# Side-chain recognition in a minibinder for ClpS

The binder covers a largely helical surface of ClpS, the bacterial ATP-dependent Clp protease adapter protein. Methionines and valines give this patch a nonpolar character, interrupted by acidic side chains, glutamines and a tyrosine.

Target sequence: MAVETIQKPETTTKRKIAPRYRVLLHNDDFNPMEYVVMVLMQTVPSLTQPQAVDIMMEAHTNGTGLVITCDIEPAEFYCEQLKSHGLSSSIEPDD

Starting minibinder, 88 residues: SNMTPEEQFLEYIRKKGGGMTVEEYLEKAEEYGVDIVKDFVEVSIGILEYLLEKGPGEFSEEEREYQKVMLERLKKAREELKKMKAAQ

Predicted starting complex, target first:
Amino acid sequence: MAVETIQKPETTTKRKIAPRYRVLLHNDDFNPMEYVVMVLMQTVPSLTQPQAVDIMMEAHTNGTGLVITCDIEPAEFYCEQLKSHGLSSSIEPDD
Amino acid sequence: SNMTPEEQFLEYIRKKGGGMTVEEYLEKAEEYGVDIVKDFVEVSIGILEYLLEKGPGEFSEEEREYQKVMLERLKKAREELKKMKAAQ
């Protein structure tokens, strides 16, 4: 009997797309605005300066701002880069 | 250290934790380079102009006034940095 179980009964659903993750920036009272904006733009090159400012302000106002939604591997990379520059960041599934 | 002058300046800014005076911008331009500090000042101006253009939003009157004061200071610093660069 056992052979069937190594091929777990397939995922019963058809995935159209890999799971996505939200990269979050958390509020930070330690870093100057200019630094936060420059790090965001350096880390995520698709961000414009107005977009980076808006993300920073969302984090300030609501505690958390959405940086970008992407596949897990780039999300982990962005999050680690933001943290390596002294910013507070995490990722979570985009459910 | 292996840090570039730009990296050293940004680290100084990070540790400073607040706005600089015009005099401080000029001192740092002599220390780290006029173009490095000028580029930073231009970014700072762009951020503040954007925030002020969006309207009051979530900022208090005190925060808005501080933003205006800082913008004026940055514009003065930009002019002085321009003179410093022209003298080089």

All structures here are computed, and the effect of each edit is inferred from those predictions rather than measured.

At the start, binder helix 3 runs across target M38, V37 and V53, and the following loop reaches target M57 and T61. Binder helix 1 lies beside target N31, P32 and Y35.

## I13→F

The I13→F mutant is predicted to bind far more tightly than the starting design. Isoleucine at this helix 1 position rests on target P32, while phenylalanine also reaches E34 and Y35. The broad ring probably covers this patch better. Binder G46 gains a backbone hydrogen bond to target Q49, although binder L10, F40 and I47 give up some packing. The edit is carried forward.

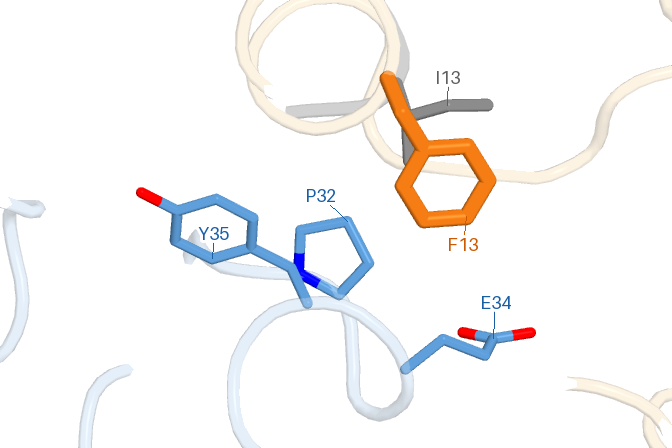
I13→F, with the old side chain gray, the new one orange, and target P32, E34 and Y35 blue. In every panel, a dashed line is a polar contact in that particular model; the discussion ignores those that don't recur across predictions.

## F13→W, V43→H and F59→Y

With F13→W, V43→H and F59→Y, the modelled interaction is greatly weakened. Tryptophan keeps the partners of binder F13. In helix 3, histidine only grazes target M38, where valine sits snugly, and the loop tyrosine loses target M33. Adding polarity beside methionines may be costly, but the edits cannot be judged separately. None is kept.

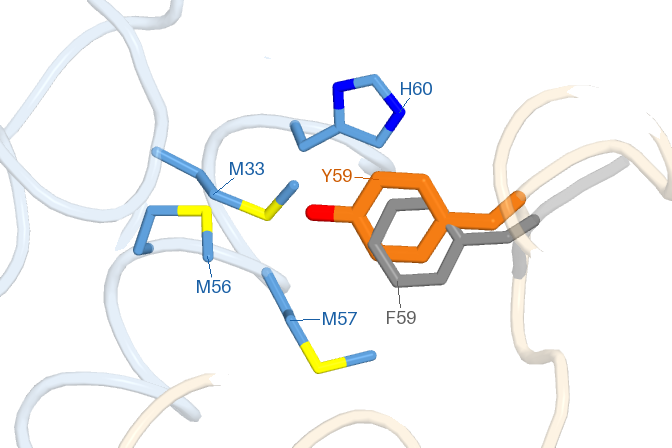
F59→Y beside target M33, M57 and H60.

## R14→H

Predicted affinity is essentially flat for R14→H. Like arginine, histidine in helix 1 hydrogen-bonds to target N31 and lies against Y35. An added hydrogen bond to Y35 brings no evident benefit, and the binder keeps R14.

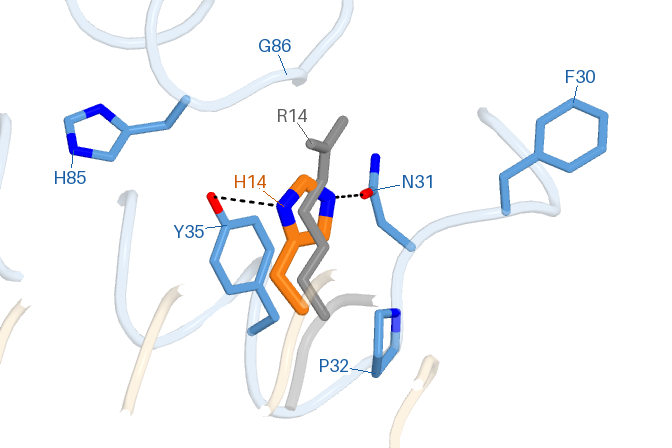
R14→H near target N31, Y35 and H85.

## R14→Q, F40→M and E58→H

If R14→Q, F40→M and E58→H are introduced, binding is expected to weaken. Glutamine retains the arginine's partners and bonds to the backbone of target H85, while methionine in helix 3 touches target E34 as well as M38. The loop histidine loses the hydrogen bond to target T61 and most contact with M57, and binder G46 releases target Q49. These losses may outweigh the gains, and the set is dropped.

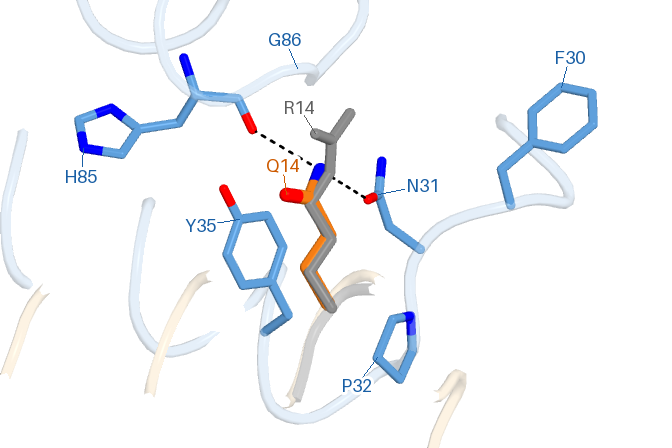
R14→Q with target N31, Y35 and H85.

## I47→R

The I47→R mutant is predicted to bind far less tightly than the best design so far. From the middle of helix 3, isoleucine nestles among target V37, M38, Q49 and V53. Arginine yields no reliable bound arrangement, plausibly because a long, charged side chain suits this mostly nonpolar site poorly. I47 stays.

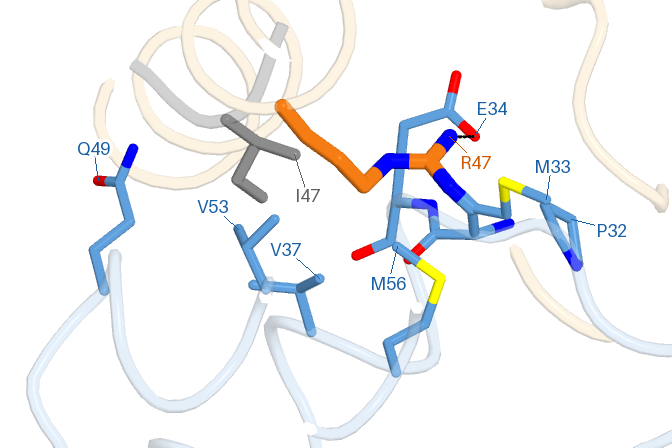
I47→R among target M33, V37, Q49 and V53.

## E58→Q

In the E58→Q mutant, the modelled interaction is preserved. Glutamine in the loop still lies against target M57 and T61 but lacks the hydrogen bond to T61. Neither that bond nor the charge appears essential. The edit is not adopted.

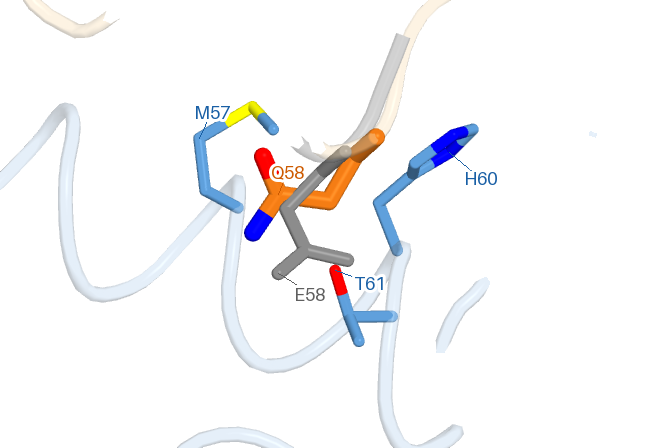
E58→Q beside target M57, H60 and T61.

## F13→H, R14→K and E63→W

Predicted affinity falls sharply with F13→H, R14→K and E63→W. Beforehand, the helix 1 pair covers target N31, P32, E34 and Y35, while E63 in binder helix 4 brushes target H60. The mutant cannot be placed with confidence, so its contacts offer no explanation, although losing phenylalanine may contribute. The edits are discarded.

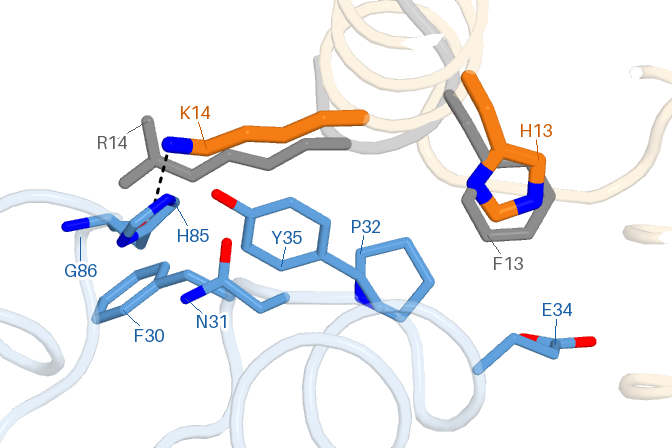
R14→K and F13→H with target N31, P32, E34 and Y35.

## Q67→G

If the binder takes Q67→G, binding is expected to weaken. A faint contact from helix 4 to target M33 disappears, as does the bond between binder G46 and target Q49. Glycine's flexibility may also destabilize the helix. Q67 is retained.

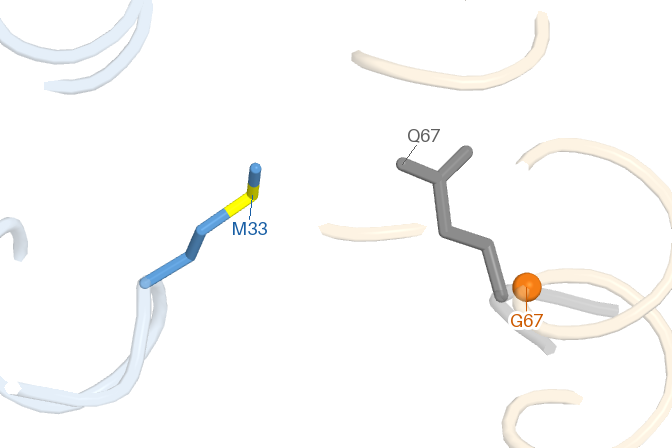
Q67→G near target M33.

## E63→P

The E63→P mutant is predicted to bind less tightly than the best design so far. It loses only a glancing touch on target H60, and helix 3 gains packing, so the contacts explain little. Proline, which lacks a backbone amide hydrogen, may disturb helix 4. E63 stays.

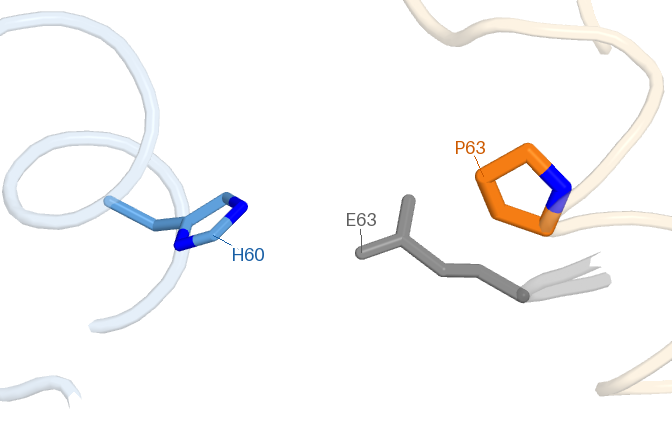
E63→P near target H60.

## G55→Y

In the G55→Y mutant, the modelled interaction is strengthened. The loop glycine has no lasting contact, whereas tyrosine lies against target D54 and M57 and hydrogen-bonds to D54. A ring bearing a hydroxyl seems well matched to this mixed surface, even though the bond from binder G46 to target Q49 is lost. Y55 is carried forward with F13.

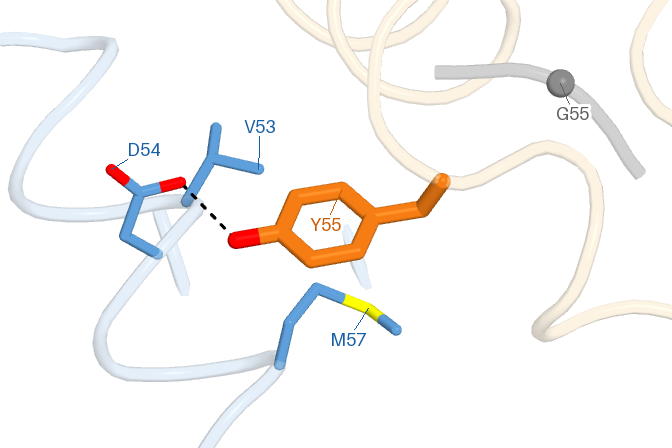
G55→Y with target V53, D54 and M57, the old binder superimposed on the new pose.

## V43→Q, L51→V and L74→Y

Predicted affinity rises with V43→Q, L51→V and L74→Y. In helix 3, Q43 maintains contact with target M38, and its backbone bonds to Q49. The shorter V51 loses target M57 and only skims M33 and V53. In helix 4, tyrosine replaces an unengaged leucine, leaning on target E34 and hydrogen-bonding to it, while binder Q67 settles against target M33.

The new polar contacts may outweigh the lost packing, but no single edit can take the credit. All three are carried forward.

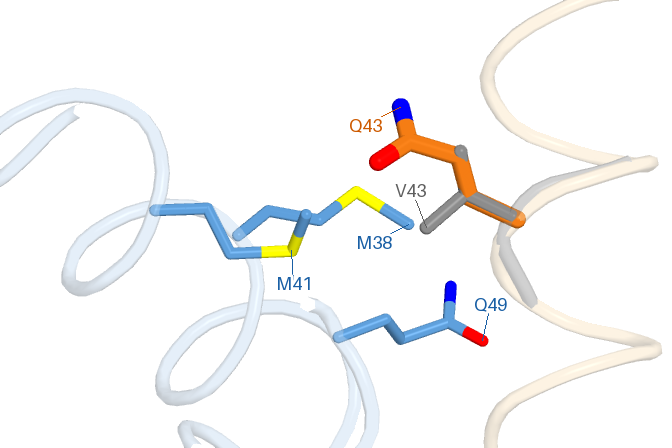
V43→Q beside target M38, M41 and Q49.

## E58→H

If E58→H is introduced alone, binding is expected to stay about the same. Histidine keeps the loop against target M57 without bonding to T61, again suggesting that this bond is dispensable. The binder keeps E58.

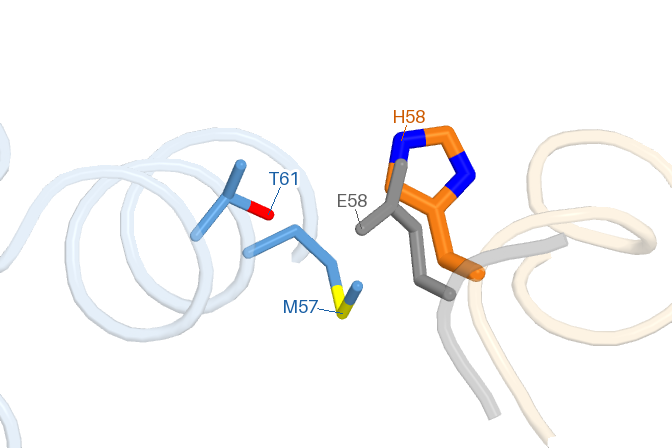
E58→H with target M57 and T61.

## E7→D, L10→F and F40→W

The mutant with E7→D, L10→F and F40→W is predicted to bind about as tightly as the best design so far. In helix 1, D7 comes just within reach of target Q42 and H85, and F10 extends from target Y35 to M38 and Q42. Binder W40 adds target E34 and Y35 to its M38 contact. Wider coverage brings no clear advantage here, and none of the edits is kept.

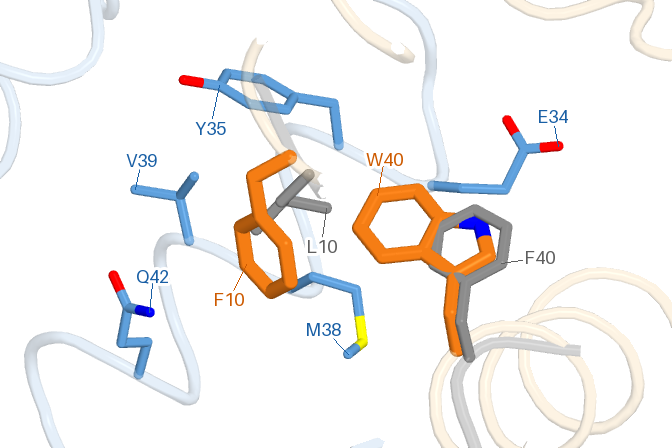
L10→F and F40→W with target E34, Y35, M38 and Q42.

## F59→L

In the F59→L mutant, the modelled interaction holds steady. Leucine only brushes target M33, M57 and H60, whereas phenylalanine rests against both methionines. Neighbouring binder E58 also disengages, while binder L48 meets target E34. This end of the loop seems to tolerate looser packing. F59 remains.

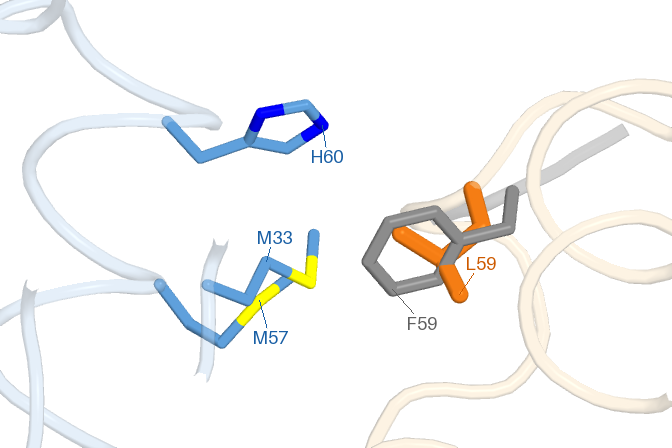
F59→L beside target M33, M57 and H60.

## F40→I

Predicted affinity is little changed by F40→I. Isoleucine preserves the contact from helix 3 to target M38, with small rearrangements nearby, so an aromatic ring appears unnecessary here. The edit is not adopted.

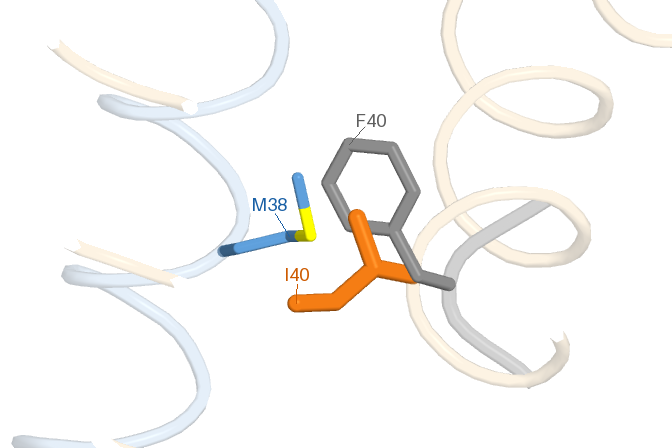
F40→I beside target M38.

## F13→H, S44→P and I47→V

If F13→H, S44→P and I47→V are combined, binding is expected to weaken greatly. Histidine loses target P32 and E34, and valine touches target E34 in place of M38. Proline sits closer against E34 than serine does but may distort helix 3. Binder L10, Q43 and Y55 also lose contacts, suggesting a widespread disturbance. All three edits are dropped.

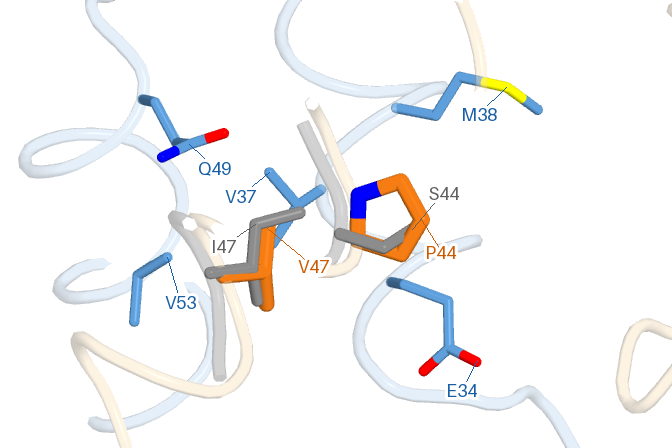
I47→V and S44→P with target E34, V37, M38, Q49 and V53.

## Y50→K

The Y50→K mutant is predicted to bind about as tightly as the best design so far. Lysine in helix 3 still lies along target P50 and V53, and a salt bridge replaces the hydrogen bond to target D54. Its hydrocarbon stem and charged tip apparently substitute for the ring and hydroxyl. Y50 stays.

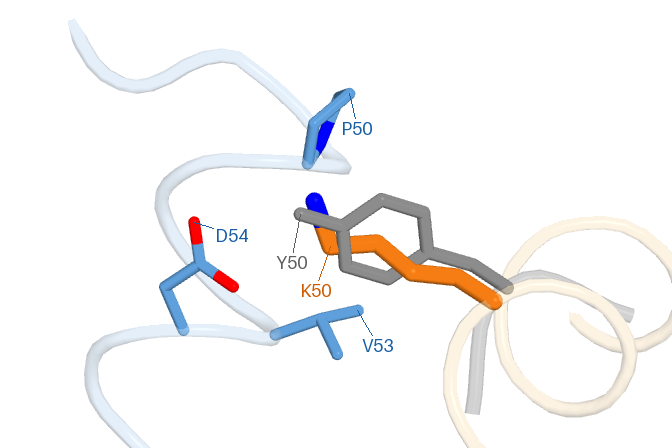
Y50→K with target P50, V53 and D54.

## I47→A, F59→Y and Y74→R

With I47→A, F59→Y and Y74→R, the modelled interaction is weakened. Alanine keeps target Q49, adding a backbone hydrogen bond, but loses V37, M38 and V53. Binder Y59 and Q67 lose target M33, while arginine forms a salt bridge with target E34 in place of tyrosine's hydrogen bond. Reduced nonpolar packing is a plausible cause, and the set is not kept.

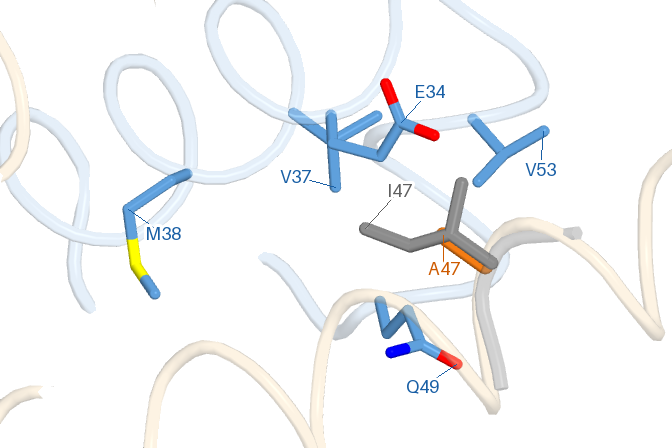
I47→A among target V37, M38, Q49 and V53.

## E7→N

Predicted affinity stays about level with E7→N. Asparagine in helix 1 hydrogen-bonds to target Q42, where glutamate has no stable partner. Such a peripheral bond may merely replace one to water. E7 is retained.

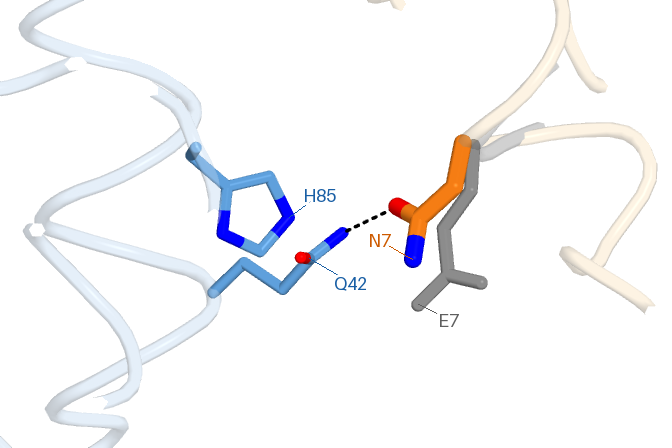
E7→N near target Q42 and H85.

## What ClpS wants from a binder

The best design overall carries I13→F, V43→Q, L51→V, G55→Y and L74→Y. Its interface is modelled with confidence, and it is predicted to bind far more tightly than the start.

Final sequence: SNMTPEEQFLEYFRKKGGGMTVEEYLEKAEEYGVDIVKDFVEQSIGILEYVLEKYPGEFSEEEREYQKVMLERYKKAREELKKMKAAQ

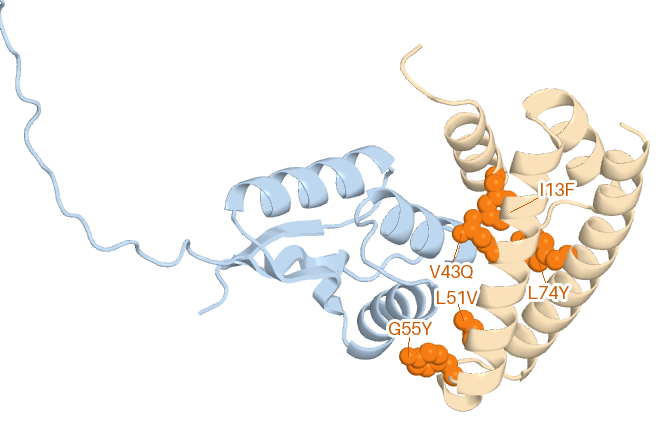
The final complex, with the target pale blue, the binder pale orange and side chains that differ from the start as orange spheres.

The predictions favor nonpolar anchors: phenylalanine at binder position 13 over target P32 and E34, and isoleucine at 47 against target V37, M38 and V53. They also favor tyrosine at 55 beside target D54 and M57 and, as a group, binder Q43, V51 and Y74, the last bonding to target E34.

Other binder positions look more permissive. Position 40 accepts phenylalanine or isoleucine against target M38, and position 50 accepts tyrosine or lysine, each combining packing with a polar link to target D54. Extra hydrogen bonds from positions 7 and 14 add no clear predicted affinity.

The predictions disfavor arginine at 47, proline at 63 and glycine at 67. They also count against shrinking I47 or replacing F13 with histidine or tryptophan, although that evidence comes only from combined edits.